Scientist: The target is a bacterial DNA binding domain of the excisionase family, with the sequence MKRRNFTMKEMQKQPTMMTIREIAGTGLMSEHALRIMLKAGKLPAIFIGKKALINYDKLCEELQALEANVAKQEENDFWN

The starting minibinder is DGFSLSIDESDDRLFDRLTRRLRRKHPRDYRELRRNFEEIKRIFRRGGGRLSRAERRHLRLRFLGILMVALAFLEQQ

Colleague: All structures and binding outcomes here are computed predictions, not measurements.

Scientist: The first mutant has F3Y and E32K. The binder's loop residue F3 rests on target Q64, while E32, in helix 2, hydrogen-bonds to target S30 and touches H32. This mutant and the start bind about equally: true or false?

Colleague: False; it is predicted to bind worse, so the start remains the incumbent. Y3 only grazes target Q64 and E67, and K32 has no lasting contact. Either loss could be responsible.

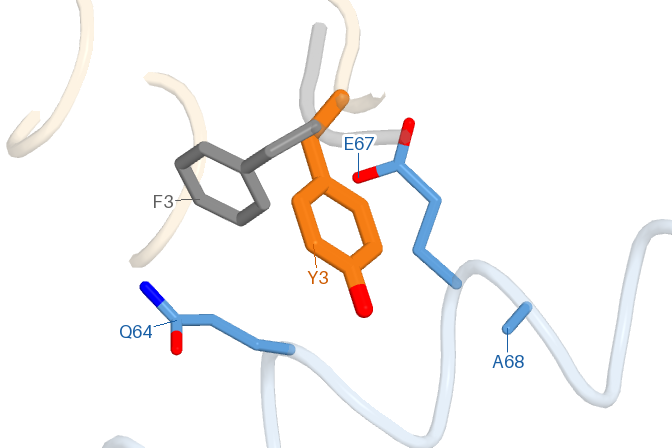
F3Y beside target Q64, E67 and A68, with the old side chain gray, the new one orange and target residues blue. Throughout, dashed lines are the polar contacts of just the one model drawn; only those that persist from model to model count as bonds in the text.

Scientist: Would L14I with E32S make the binder better? L14, in helix 1, lies against target V70 and W79, and E32 meets target S30 and H32.

Colleague: Probably not; predicted binding looks unchanged, and neither edit is kept. I14 retains target V70 but trades W79 for E74, while S32 loses touch. A new salt bridge from binder R13 to target E74 may compensate.

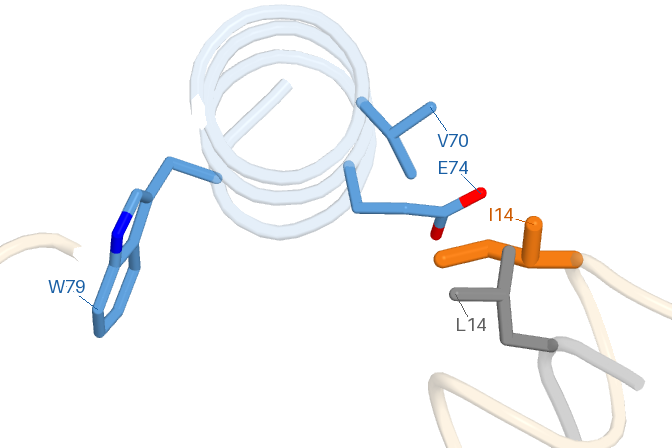
L14I with target V70, E74 and W79.

Scientist: In binder helix 3, L61 sits against target L63, and E75 forms a salt bridge with target K42. Would L61S with E75W be a step backward?

Colleague: Yes, predicted binding worsens greatly. The mutant cannot be placed reliably on the target, so its contacts are unknown. Giving up a hydrophobic contact and a charge pair together is plausibly too costly.

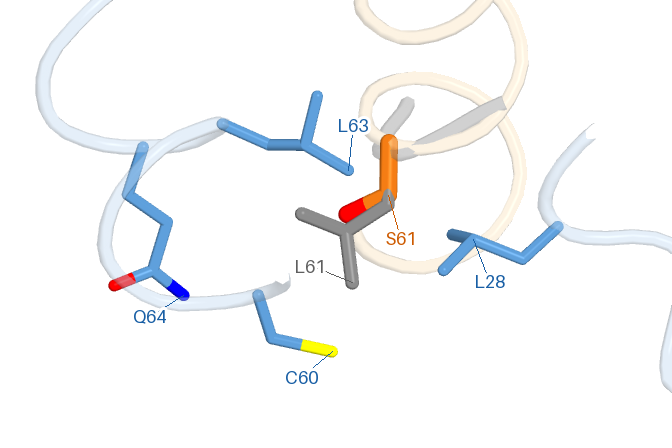
L61S with target L28, C60, L63 and Q64.

Scientist: R17A shortens a helix 1 arginine that lies against target W79. Is it true that this mutant and the incumbent bind about equally?

Colleague: No, it is predicted to bind worse. A17 makes no stable contact. Arginine can lie along an aromatic ring, and this design probably depends on that packing.

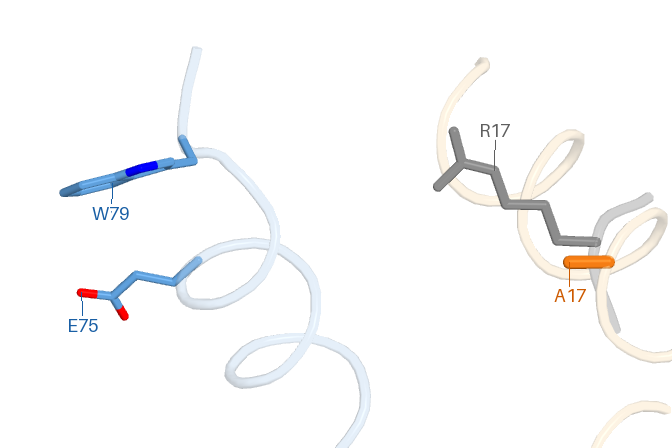
R17A with target E75 and W79.

Scientist: Would L14Y with E75W improve things? They replace the leucine on target V70 and W79, and the glutamate paired with target K42.

Colleague: Probably not; the prediction looks worse. Y14 meets target V70 and Q73, and W75 leans on target K42 without pairing charges. Binder S10 gains target E74 and binder L64 gains target L66, but binder L71 and A72 lose target L66 and M37, respectively. The missing salt bridge or the added bulk could be at fault.

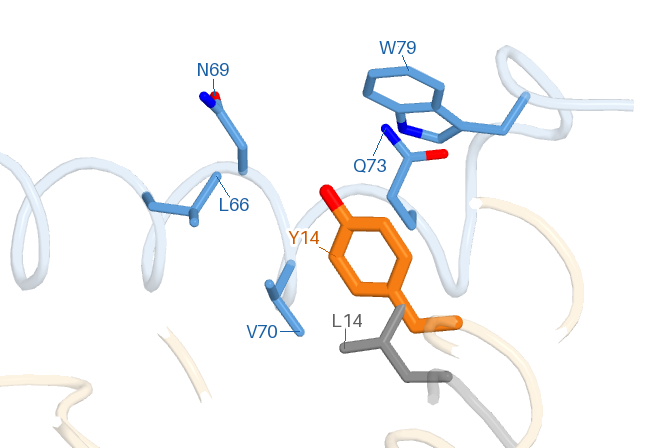
L14Y with target V70, Q73 and W79.

Scientist: Would R17L with R20P set the binder back? Both are in helix 1, where R17 touches target W79 and R20 has no regular target partner.

Colleague: Yes, modelled binding worsens, although L17 still reaches target W79. Proline lacks the backbone hydrogen bond donor a helix uses, so it is a suspect, but the edits aren't separated.

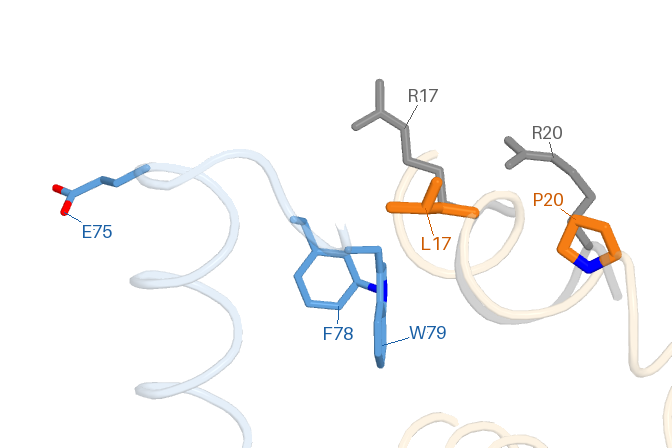
R17L and R20P with target E75, F78 and W79.

Scientist: A72T changes a helix 3 alanine that touches target M37. The mutant and the incumbent bind about equally: true or false?

Colleague: False; it is predicted to bind better and becomes the incumbent. T72 touches the same methionine, so the contacts don't explain the gain. Perhaps the slightly larger side chain fits more snugly.

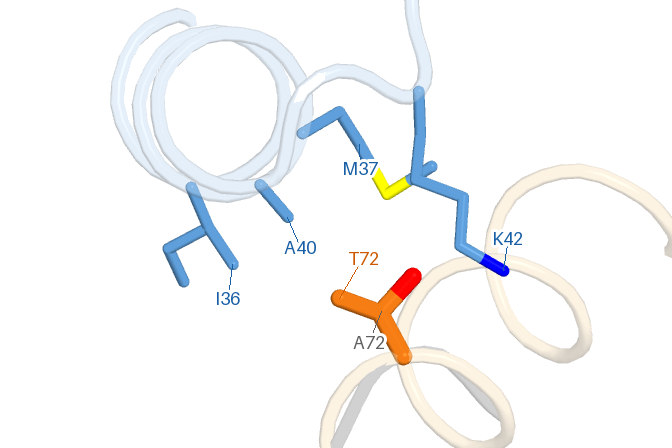
A72T with target I36, M37, A40 and K42.

Scientist: Would adding L64M and L67W in helix 3 help? L64 rests on target L63 and E67, while L67 just brushes target L66 and V70.

Colleague: Probably not; the prediction is about level, so both are dropped. M64 keeps the same partners, W67 settles on target V70, and binder L61 gains target Q64. Extra contact here seems to add little.

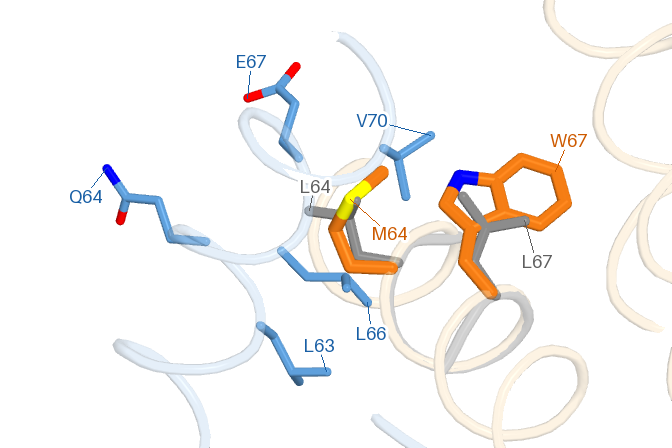
L64M and L67W with target L63, L66, E67 and V70.

Scientist: L18, in helix 1, contacts target W79, and E32 hydrogen-bonds to target S30. Would L18F with E32Q be a step backward?

Colleague: No, in the prediction it is more like standing still. F18 shifts to target V70, Q32 has no steady partner, and binder D29 loses its hydrogen bond to target H32. Those helix 2 polar contacts appear dispensable. The incumbent stays.

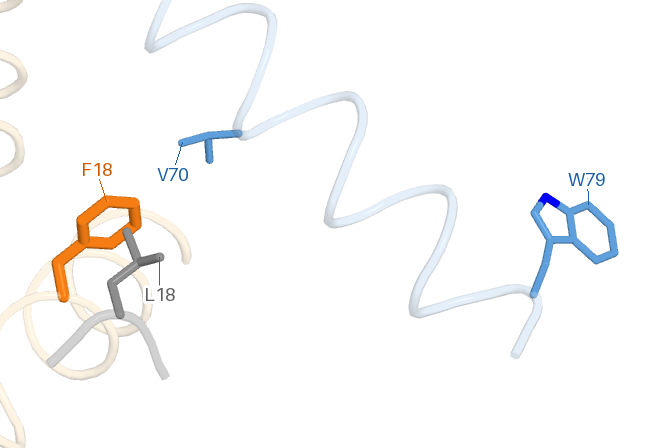
L18F with target V70 and W79.

Scientist: H58, in helix 3, hydrogen-bonds to the backbone of target T26 and nestles against T26 and L28. Is it true that H58N binds about as well as the incumbent?

Colleague: No, its computed binding is weaker. N58 holds none of those contacts. Asparagine can hydrogen-bond too, but probably lacks the ring's reach and packing surface.

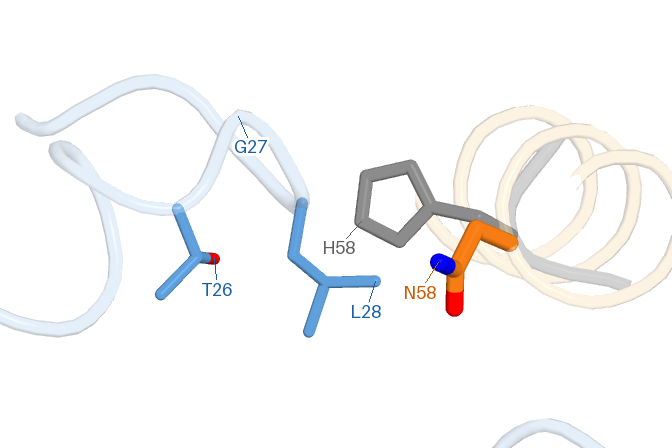
H58N with target T26, G27 and L28.

Scientist: Would M68Y make the binder better? That helix 3 methionine lies among target M37, L63 and L66.

Colleague: Probably not; predicted binding looks unchanged, and M68 stays. Y68 keeps those partners, touches target K42 and hydrogen-bonds to its backbone. There seems to be room for a ring, though the new bond may only repay the cost of taking the hydroxyl out of water.

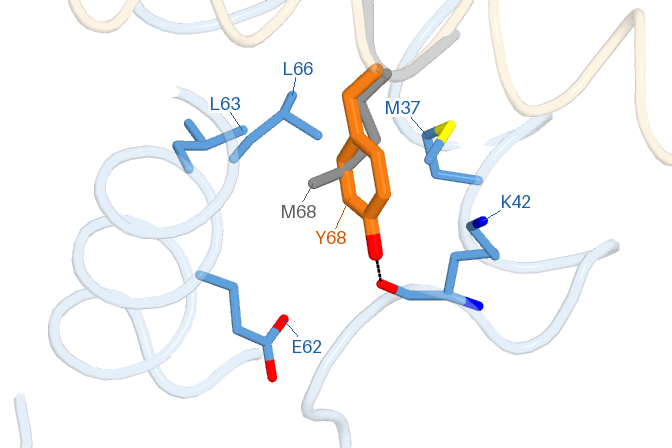
M68Y with target M37, K42, L63 and L66.

Scientist: Would L14Y with L64I lose ground? In the incumbent, L14 touches target V70, and L64 touches target L63 and E67.

Colleague: Yes, predicted binding falls sharply. Y14 keeps target V70 and hydrogen-bonds to Q73, I64 adds target L66, and binder H58 slips off target L28. That hardly explains so large a drop. Both mutants carrying L14Y fare badly, but neither isolates it, and isoleucine's branching near the backbone might also disturb helix 3.

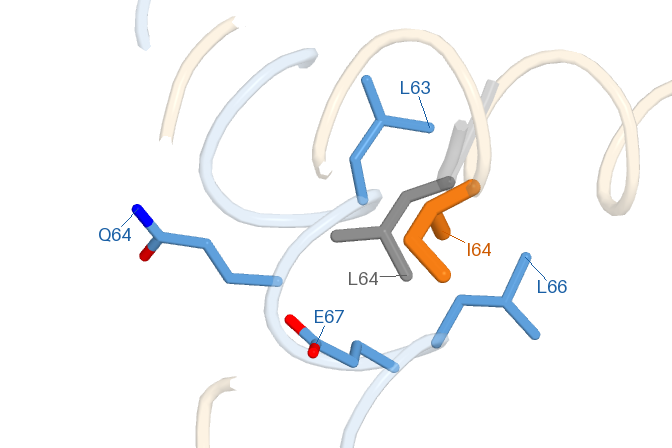
L64I with target L63, Q64, L66 and E67.

Scientist: Take L18V with G65M. L18 contacts target W79, and G65, in helix 3, scarcely reaches target M29 and L63. Mutant and incumbent bind about equally: true or false?

Colleague: False; predicted binding is better, and both edits carry forward. M65 fits among target L28, M29, M37 and L63, while V18 moves to target V70. Binder V69 gains target M29 and binder T72 gains target K42, though binder D29 loses its bond to target H32. Methionine probably fills a hydrophobic gap and steadies the helix, but its share can't be separated from valine's.

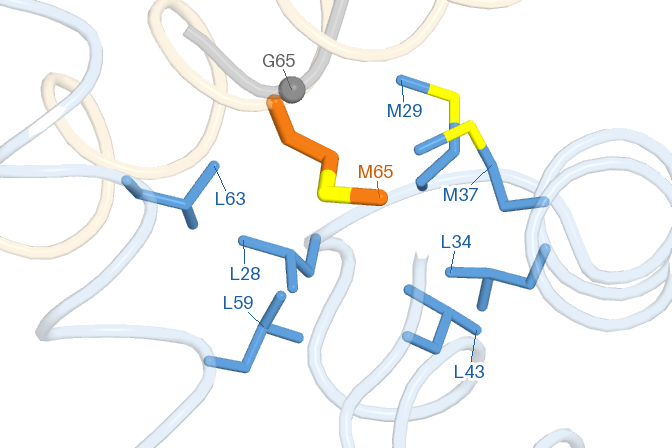
G65M with target L28, M29, M37 and L63.

Scientist: Would R60P with L61I be an improvement? In helix 3, R60 forms a salt bridge with target E67, and L61 rests on target C60 and L63.

Colleague: Probably not; the prediction looks far worse. P60 has no lasting contact, and I61 keeps only target C60, although binder F73 gains target A33. The lost charge pair, reduced packing and a proline in the main binding helix could all contribute.

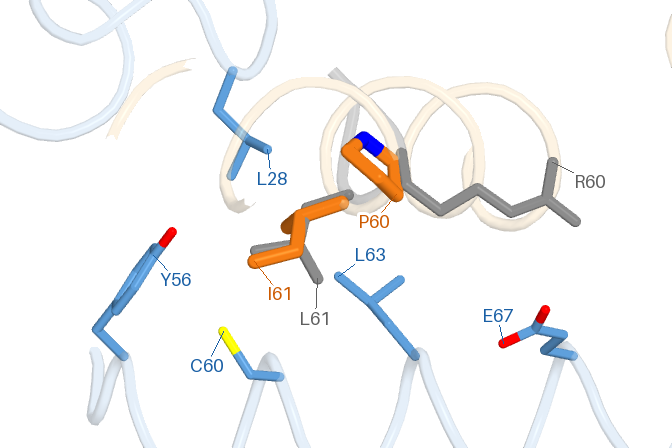
R60P and L61I with target C60, L63 and E67.

Scientist: Binder R17 now lies against target E74 and pairs with D77, while binder L67 skims target L66. Would R17Y with L67V be a setback?

Colleague: No, predicted binding holds about steady, and the incumbent stays. Y17 loses contact, but V67 sits against target L66, binder I66 gains target M29, and binder D29 regains its bond to target H32. The gains may offset the loss, or that salt bridge may matter little.

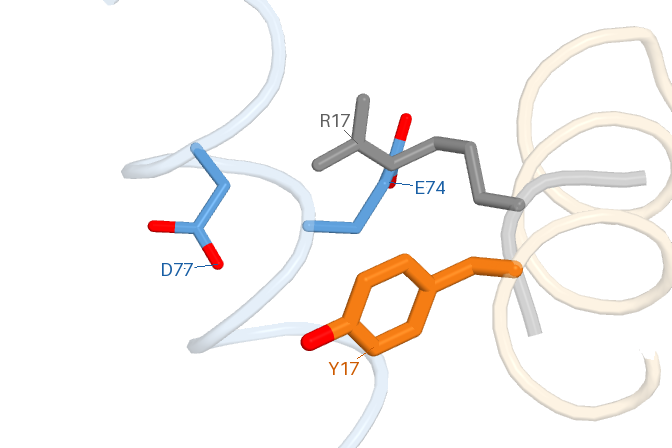
R17Y with target E74 and D77.

Scientist: R17A with E32D removes that same arginine from target E74 and D77, and shortens a glutamate that now only grazes target S30. Is binding about equal to the incumbent's?

Colleague: Yes, about equal in the prediction, so neither is adopted. Neither new residue holds a target contact. R17A was costly when the arginine lay on target W79, so its value seems to depend on the surrounding design.

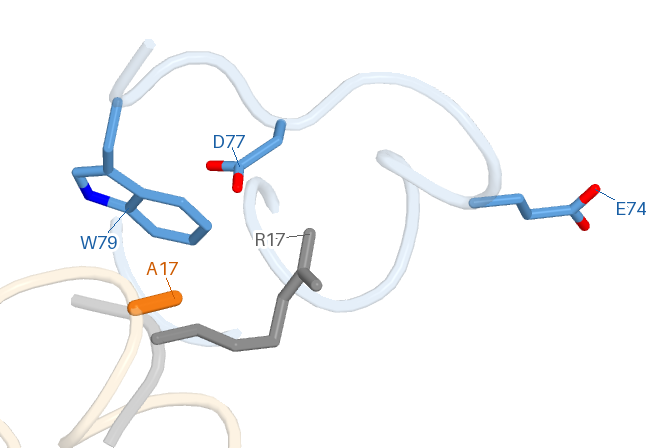
R17A with target E74, D77 and W79.

Scientist: Would L71K make the binder better? This helix 3 leucine now makes only glancing contact with target L66 and V70.

Colleague: Probably not; computed binding looks unchanged, and the incumbent stands. K71 lies on target W79, as do binder V18 and L67, and binder F3 gains target E67. That part of the target is a loop, whose flexibility may limit what these contacts are worth.

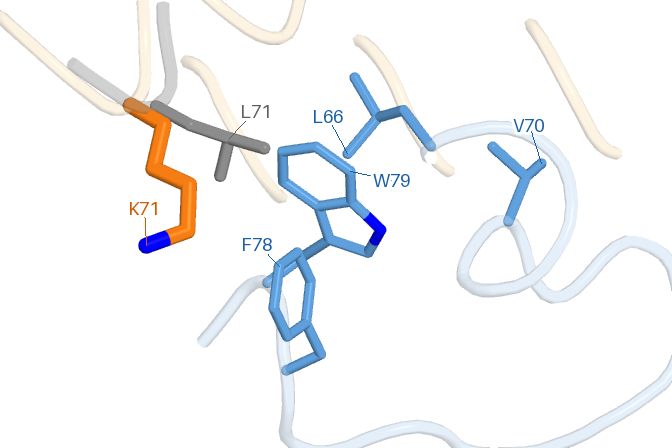
L71K with target L66, V70, F78 and W79.

Scientist: Would L71K together with F73I be a step backward? L71 brushes target L66 and V70, and F73, also in helix 3, rests on target I36.

Colleague: No, it is a predicted step forward, and both edits join the incumbent. I73 stays on target I36, while K71 lies against target F78 and hydrogen-bonds to its backbone. Binder F3 gains target E67, and binder L14 gains target Q73 and W79. Since L71K alone is neutral, F73I seems to make the difference, by itself or with the lysine. Its smaller side chain may let the helix seat better.

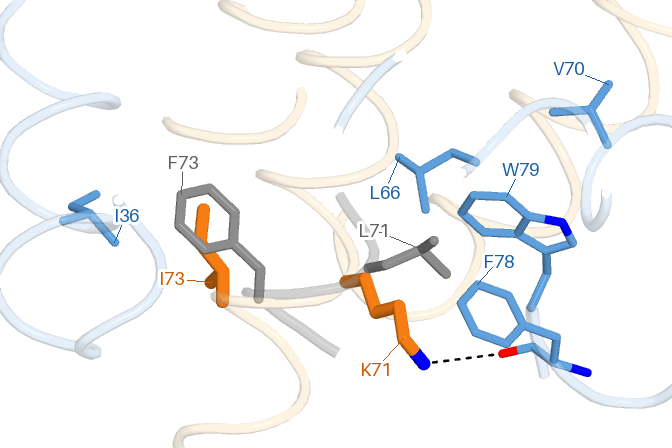
L71K and F73I with target I36, L66, V70, F78 and W79.

Scientist: Consider V69L with T72E in helix 3. V69 touches target M29, A33 and M37, and T72 touches target M37 and K42. Mutant and incumbent bind about equally: true or false?

Colleague: False; it is predicted to bind far worse. L69 adds target I36, E72 adds target A40, and binder F3 reaches target L63. However, binder L14, E32 and L33 lose target Q73, S30 and M29, respectively. Larger side chains may shift the helix, or glutamate's charge may sit poorly beside target M37.

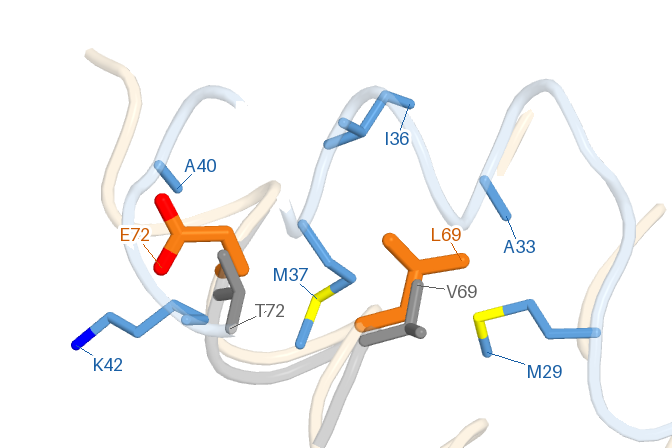
V69L and T72E with target M29, A33, I36, M37, A40 and K42.

Scientist: Which design is best overall?

Colleague: The one carrying L18V, G65M, L71K, A72T and F73I. It is predicted to bind far better than the start, with a confidently modelled interface. Its sequence is DGFSLSIDESDDRLFDRVTRRLRRKHPRDYRELRRNFEEIKRIFRRGGGRLSRAERRHLRLRFLMILMVAKTILEQQ

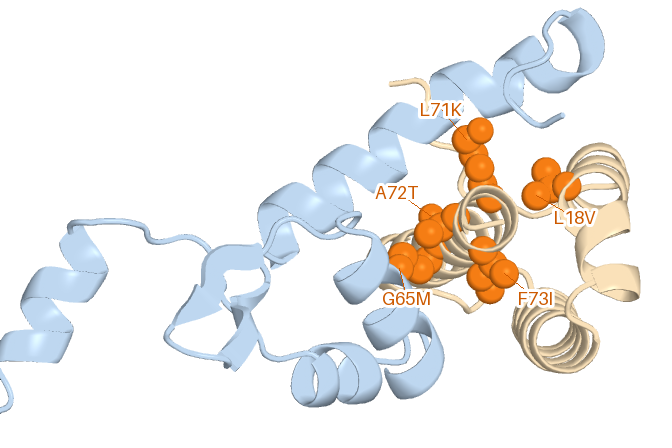
The whole final complex, with the target pale blue, the binder pale orange and side chains that differ from the start as orange spheres.

Scientist: What does this target want from a binder?

Colleague: The predictions favor an unbroken helix 3 laying hydrophobic side chains across target L28, M29, M37, L63 and L66. Binder L61, L64, M65, M68 and V69 form that core, with tyrosine tolerated at 68. Beside it, they favor modest sizes: threonine at 72 on target M37, and isoleucine at 73 on target I36.

Around the core, the favored design has polar anchors: binder H58, R62 and K71 bond to the target backbone at T26, G27 and F78, while binder R60 and E75 pair with target E67 and K42. Nonpolar binder L14 and V18 cover target W79, and binder F3 rests on target Q64 and E67. Binder position 32 tolerates several polar residues, and the need for arginine at 17 depends on context.

The predictions argue against asparagine at binder position 58. Less certainly, because these edits come in pairs, they also disfavor prolines in the helices, serine at 61, tyrosine at 14, tryptophan at 75, and added bulk at 69 combined with negative charge at 72. More contacts alone do not ensure better predicted binding.